The target is the mRNA interferase MazF, from Pseudomonadota.

Target sequence: MIADAGDLVWCDFTPTLGTEQSGRRPALILSPRAYNIASGRSIACPVSSTTGDWAWNLSLPEGLGTKGVVLVDQVRAVHNETRLFRLIERVPDVFLAEVRARLAPLLGMN

Starting binder: MTREERLRVLREFVEENREEFERMKRENANNPLRFFLLLVALVTVWIDGEADDVPGLSPRMRRLVEEFKRRLS

Modelled complex:
Amino acid sequence: MIADAGDLVWCDFTPTLGTEQSGRRPALILSPRAYNIASGRSIACPVSSTTGDWAWNLSLPEGLGTKGVVLVDQVRAVHNETRLFRLIERVPDVFLAEVRARLAPLLGMN
Amino acid sequence: MTREERLRVLREFVEENREEFERMKRENANNPLRFFLLLVALVTVWIDGEADDVPGLSPRMRRLVEEFKRRLS
Repeated sequence: MIADAGDLVWCDFTPTLGTEQSGRRPALILSPRAYNIASGRSIACPVSSTTGDWAWNLSLPEGLGTKGVVLVDQVRAVHNETRLFRLIERVPDVFLAEVRARLAPLLGMN
Repeated sequence: MTREERLRVLREFVEENREEFERMKRENANNPLRFFLLLVALVTVWIDGEADDVPGLSPRMRRLVEEFKRRLS
């Protein structure tokens, strides 16, 4: 499927080798639809039900059907056709902006 | 290297190239997607130790990502 920035989608994070966890997780899409169409890929952060120790992760806002923490430090490019299966819901635009803004401070930038 | 050690190397790399990163941020301020893609690429190298294929990077940005990747080798 082709997603847009702010979409929560079911995404397959199956690694190439050697993990015990395979299967679908919710993912927040950060890249705009035009980029996703043109590149064949989307920039995505997985959502986890467990909080990591990392101070940079963001809990999904209250009021969503999806619960969990957006793992900003696990952002990656994923193939649209092989990895993205179904739209779940959208996040508020202010939350999307907060997630996008987290990468620069993580690297020691403003 | 541990993930924490790789983050320290990434932050040092950014500081060593501070002026270049700040210039690229300013040059892309009206269309921030390309600078955002650079940050994504650096994070994927930090986490996985590998260069991820992130479409849309400029040649200079690709070179910076490869320079960081070599620091982790």

All structures and binding effects described here are predicted by computation, not measured.

## Variant 1: T44->Q

T44, in the binder's second helix, rests against target R76. Does T44->Q weaken or strengthen predicted binding?

It strengthens it. Q44 keeps the R76 contact and adds a hydrogen bond to the backbone of target A77, probably because its longer side chain reaches where threonine cannot. This variant becomes the parent, the best design so far, on which the next mutations are made.

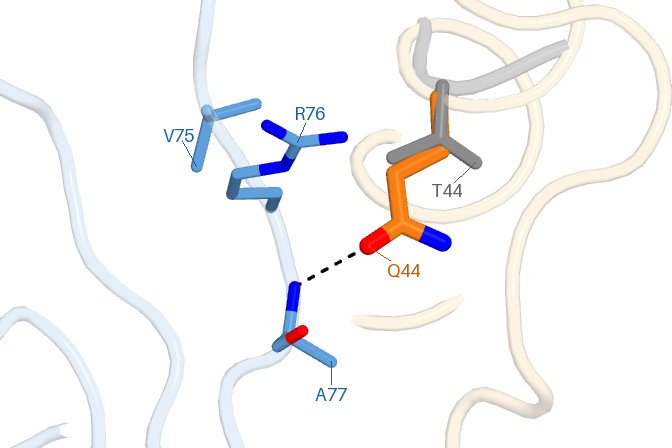
T44->Q, with the old side chain in gray, the new one in orange, and target V75, R76 and A77 in blue. The close-ups each come from a single predicted structure, whose polar contacts are dashed; a bond that most other predictions lack is treated as absent in the text.

## Variant 2: V14->F

V14, in the binder's first helix, touches target L107 and M109. Would V14->F be a step backward?

Yes, predicted binding worsens sharply. F14 touches only M109, while binder L7 and R11 lose their hold on target L106 and L107. The ring may be too bulky to let the helix lie close.

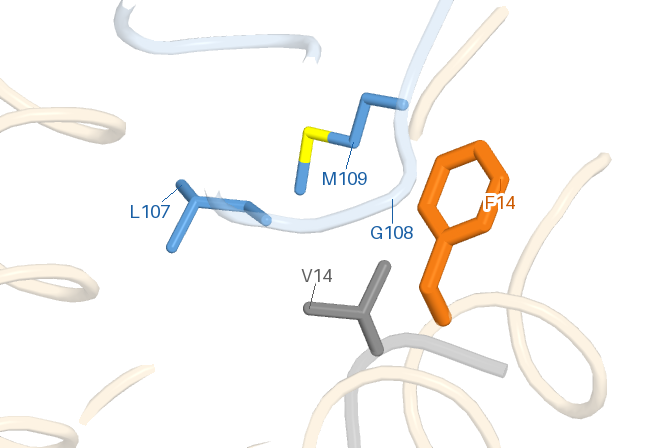
V14->F beside target L107, G108 and M109.

## Variant 3: L33->M and I47->R

Binder L33, in the second helix, contacts target P32 and Y35, and I47, in the following loop, touches target Q74. With L33->M and I47->R, how does predicted affinity compare with the parent's?

The variant outperforms the parent, and both mutations carry forward. M33 adds target S31 to its contacts, and R47 hydrogen-bonds to the backbone of target D73, Q74 and V75, although binder Q44 loses its contacts. Arginine suits exposed backbone carbonyls, but either mutation could account for the gain.

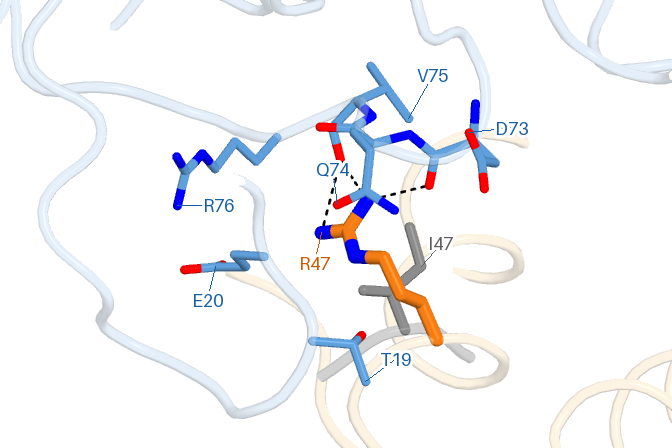
I47->R near target E20, D73, Q74 and V75.

## Variant 4: R11->V and F36->M

Binder R11, in the first helix, hydrogen-bonds to the backbone of target L106 and touches L107. F36, in the second, sits against target L30, R100 and L103. Do R11->V and F36->M make a stronger binder or a weaker one?

A weaker one, by prediction. V11 keeps the L107 contact but cannot supply the hydrogen bond, and M36 no longer meets R100. Either loss could contribute.

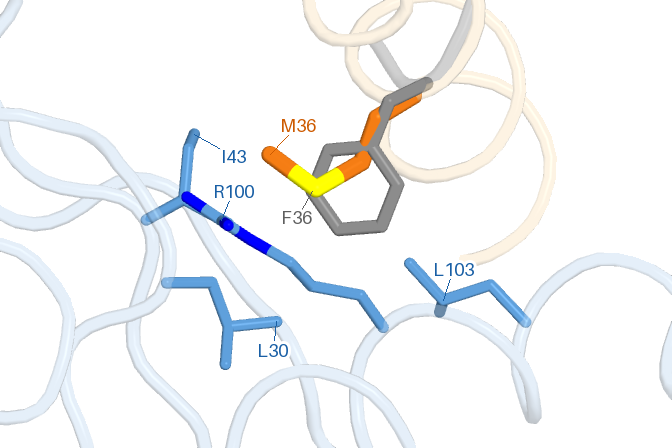
F36->M among target L30, I43, R100 and L103.

## Variant 5: V40->L

V40, in the binder's second helix, nestles against target I43 and V75. Is binding tighter or looser after V40->L?

Much looser, in the prediction. L40 touches the same residues, but binder V43 loses contact with target D73 and V75. Leucine may fit this spot poorly and push the next helical turn away.

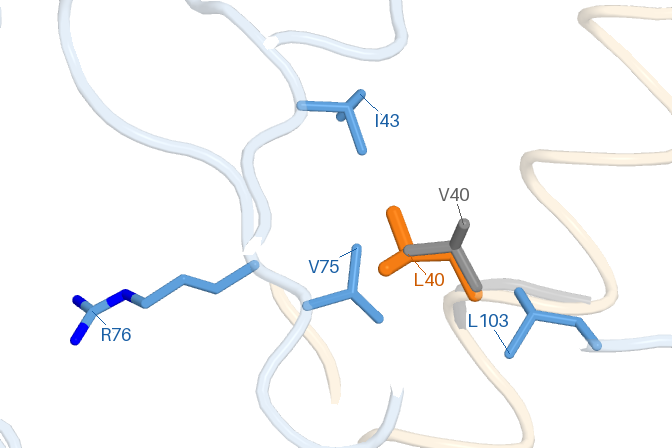
V40->L beside target I43, V75, R76 and L103.

## Variant 6: F21->L

F21, in the binder's first helix, leans on target M109. Is F21->L beneficial, detrimental or neutral?

Neutral for predicted binding, so the parent stays. L21 still reaches M109, with contacts both gained and lost elsewhere. A hydrophobic side chain seems sufficient here, even without a ring.

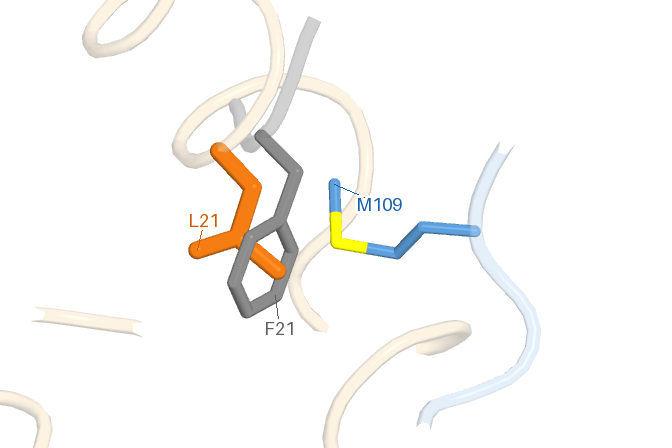
F21->L beside target M109.

## Variant 7: V40->F

The parent still has V40 against target I43 and V75. Does V40->F weaken or strengthen binding?

It weakens predicted binding. F40 additionally reaches target R76 and A77, but binder L37 loses target I43, and binder V43 loses target D73. Both larger replacements appear to disturb their neighbors, though the contacts do not clearly explain why leucine fares worse.

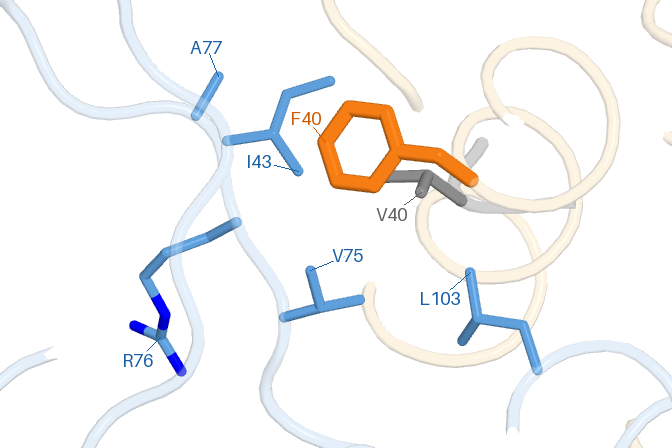
V40->F among target I43, V75, R76 and A77.

## Variant 8: V54->A

Binder loop residue V54 only grazes target Y35, R41 and A77. Would V54->A set the binder back?

No, predicted binding stands about still, and the parent is kept. A54 merely brushes Y35, which suggests that this side chain contributes little to the interface.

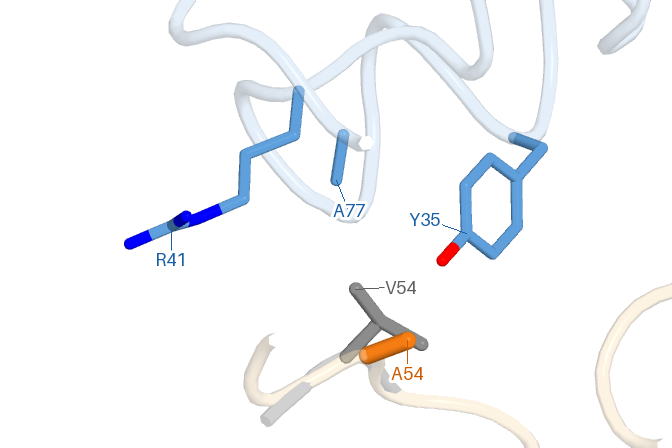
V54->A near target Y35, R41 and A77.

## Variant 9: W46->R

W46, just past the binder's second helix, lies against target D73. How does the W46->R variant compare with the parent in affinity?

It is predicted to outperform the parent, and it takes over that role. R46 forms a salt bridge with target E20. Binder R6 now pairs with target D73 and binder E4 meets target W54, while R47 gives up some of its contacts. A positive charge probably suits this acidic patch better than tryptophan's large neutral ring.

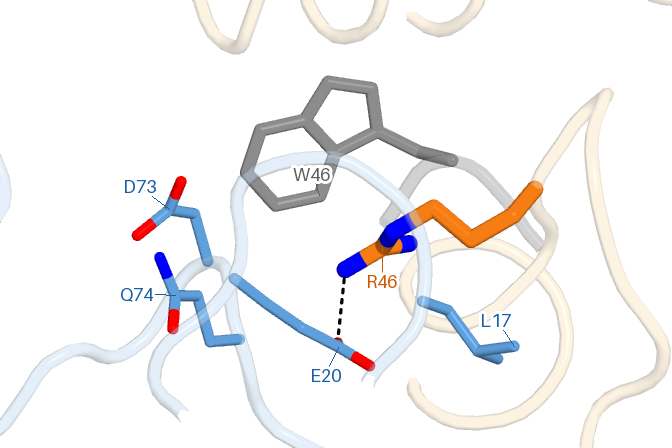
W46->R near target L17, E20, D73 and Q74, with the old binder superimposed on the new pose.

## Variant 10: L7->R and K25->H

In the binder's first helix, L7 touches target W54 and L106, and K25 hydrogen-bonds to the backbone of target N110. Is a variant with L7->R and K25->H stronger or weaker than the parent?

It is predicted to be far weaker. R7 keeps W54 and gains a salt bridge with target D73, but leaves L106, and binder R3 loses its own bridge to D73. H25 makes no lasting contact. The new salt bridge may simply displace an old one, and both mutations may share in the damage.

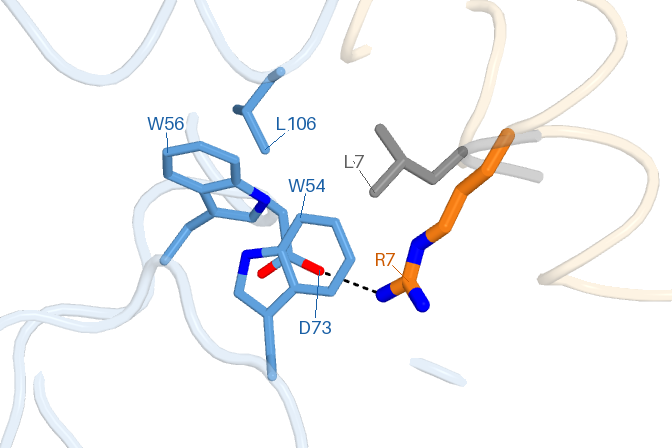
L7->R among target W54, W56, D73 and L106.

## Variant 11: K25->T

Here binder K25, with its hydrogen bond to the target N110 backbone, changes alone. Tighter or looser binding after K25->T?

Looser, as modelled. T25 has no stable contact with the target, and the other contacts are unchanged. Threonine is probably too short to replace lysine's hydrogen bond.

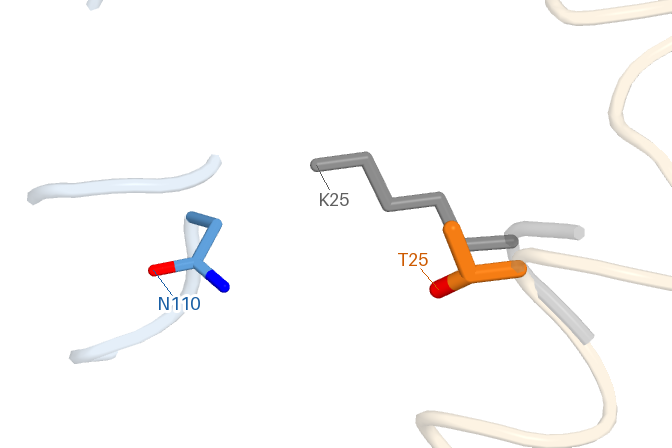
K25->T near target N110.

## Variant 12: L37->F

L37, in the binder's second helix, contacts target Y35 and I43. Which label fits L37->F: beneficial, detrimental or neutral?

Neutral, by prediction, and the parent keeps leucine. F37 holds the same partners, while binder M33 shifts from target S31, P32 and Y35 to R100. The site seems to accommodate a ring without profiting from it.

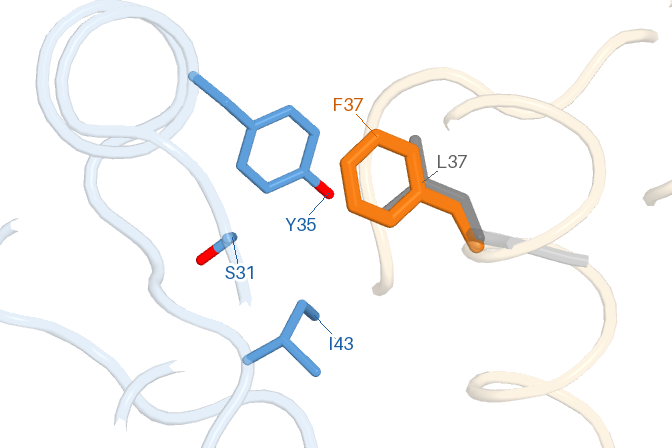
L37->F beside target S31, Y35 and I43.

## Variant 13: R46->N and A51->I

In the binder's loop, R46 pairs with target E20, while A51 has no regular partner on the target. Do R46->N and A51->I weaken or strengthen binding?

They weaken predicted binding. Neither new side chain settles against the target, and binder R6 loses its bridge to target D73. Binder R47 picks up E20, apparently without making up the difference. Losing the charge at 46 is a plausible cause, though A51->I may also matter.

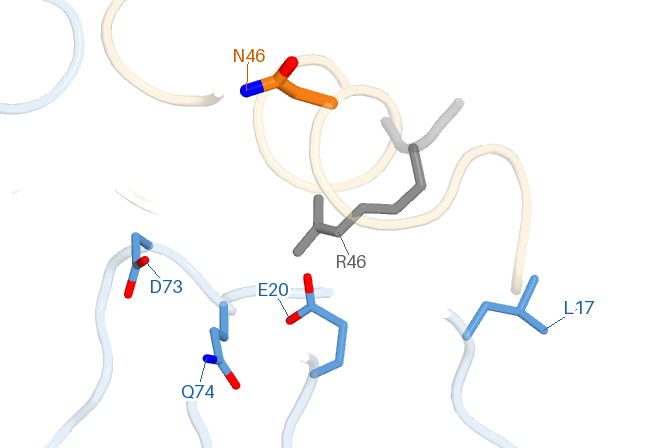
R46->N near target L17, E20, D73 and Q74.

## Variant 14: M33->V and Q44->E

Binder M33 touches target S31, P32 and Y35. In the current parent, Q44 again contacts target R76 and hydrogen-bonds to the A77 backbone. Would M33->V with Q44->E be a step backward?

Yes, a large one for predicted binding. The binder cannot be placed reliably on the target, so its new contacts are unknown. Chemistry offers possible reasons: valine has less reach than methionine, and charged glutamate cannot donate a hydrogen bond to a backbone carbonyl.

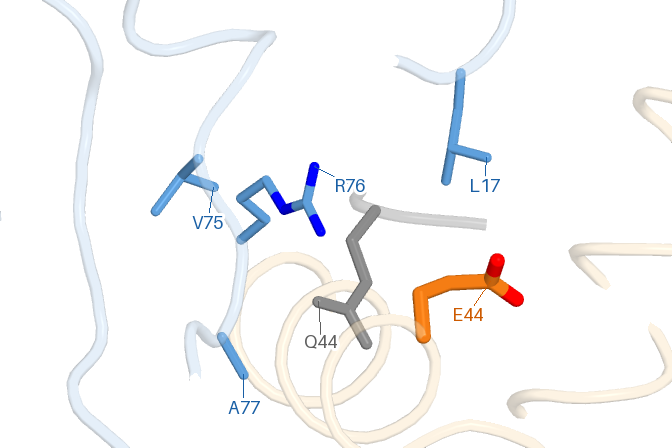
Q44->E near target L17, V75, R76 and A77, with the variant superimposed on the parent's pose.

## Variant 15: L7->A

Binder L7 rests against target W54 and L106. Where does L7->A leave affinity relative to the parent?

Predicted affinity falls short. A7 holds neither partner, binder R3 and E4 lose target W54, and R3 also loses its bridge to target D73. Leucine likely anchors the start of the first helix, since the same contacts vanish in the variant carrying L7->R.

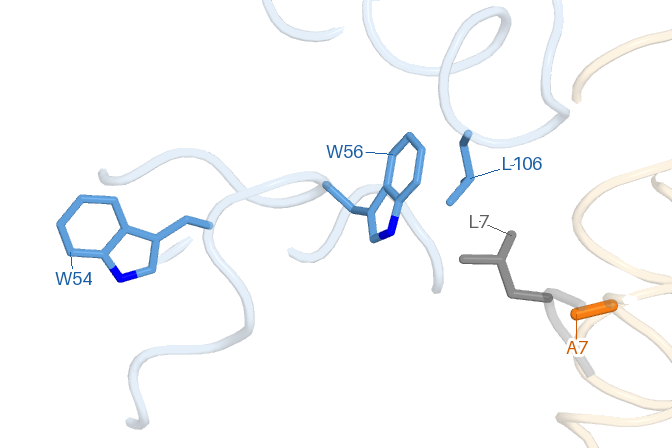
L7->A near target W54, W56 and L106.

## Variant 16: F35->G and A51->F

F35, in the binder's second helix, touches target M109, while loop residue A51 makes no consistent contact. Do F35->G and A51->F give a stronger binder or a weaker one?

A much weaker one, as computed. Neither new residue engages the target, and the first helix loses contacts with target W54, D73 and L106. Glycine removes a hydrophobic ring and may destabilize the second helix, but its effect cannot be separated from that of A51->F.

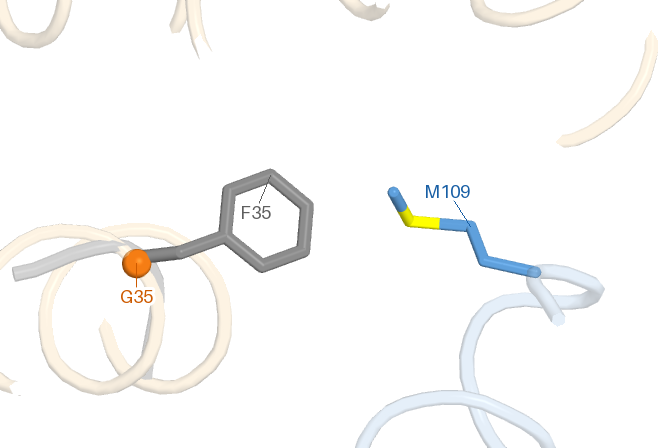
F35->G near target M109.

## Variant 17: K25->G and F35->Y

Binder K25 bonds to the backbone of target N110, and binder F35 lies against the neighboring M109. Is binding tighter or looser with K25->G and F35->Y?

Looser, in the prediction. G25 loses the hydrogen bond, and Y35 only skims M109. The result for K25->T suggests that losing lysine could be enough, so tyrosine's share remains uncertain.

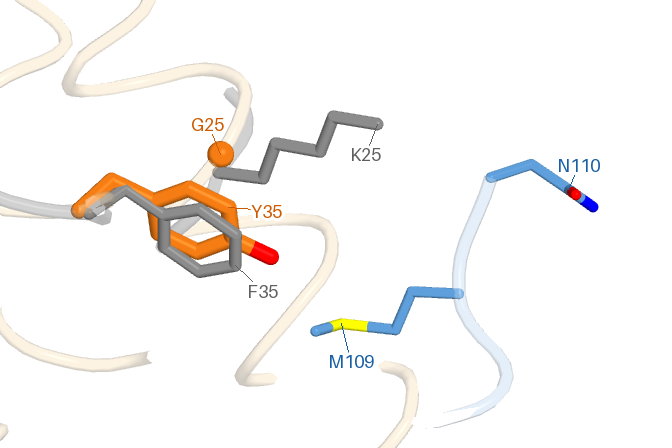
F35->Y and K25->G near target M109 and N110.

## What MazF wants from a binder

The best design is variant 9, which carries L33->M, T44->Q, W46->R and I47->R and is predicted to bind far better than the starting binder.

Final sequence: MTREERLRVLREFVEENREEFERMKRENANNPMRFFLLLVALVQVRRDGEADDVPGLSPRMRRLVEEFKRRLS

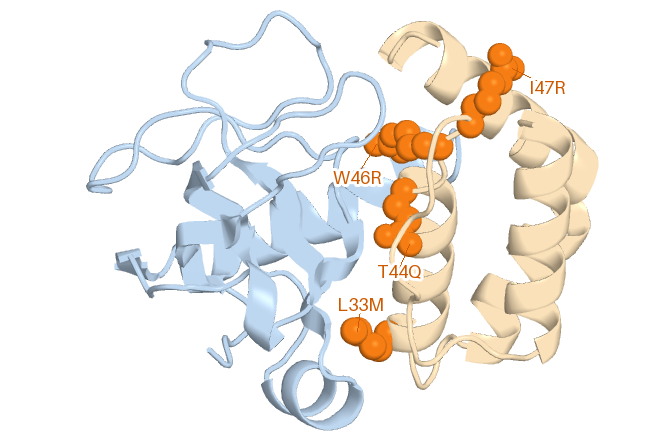
The final complex, with the target in pale blue, the binder in pale orange, and side chains that differ from the start as orange spheres.

The predictions favor a closely fitted hydrophobic face on two binder helices. On the first, L7, L10, V14 and F21 cover target W54, L106, L107 and M109. On the second, F35, F36, L37, L39, V40 and V43 cover a surface that includes target I43, V75, L103 and M109. Binder positions 14 and 40 do best with compact valine, position 7 favors leucine, and positions 21 and 37 accept either leucine or phenylalanine.

Around that face, the predictions favor long polar side chains. Binder R11, R18, K25 and Q44 reach the target's backbone, while R3, R6 and R46 pair with target D73 or E20. Binder M33 and R47 are supported only as a pair, and R47 has no steady contact in the final model.

The predictions argue against adding bulk at binder positions 14 and 40 or shortening L7 and K25. Less certainly, because the evidence comes from paired mutations, they also discourage removing the ring at 35, removing the positive charge at 46, or placing a negative charge at 44.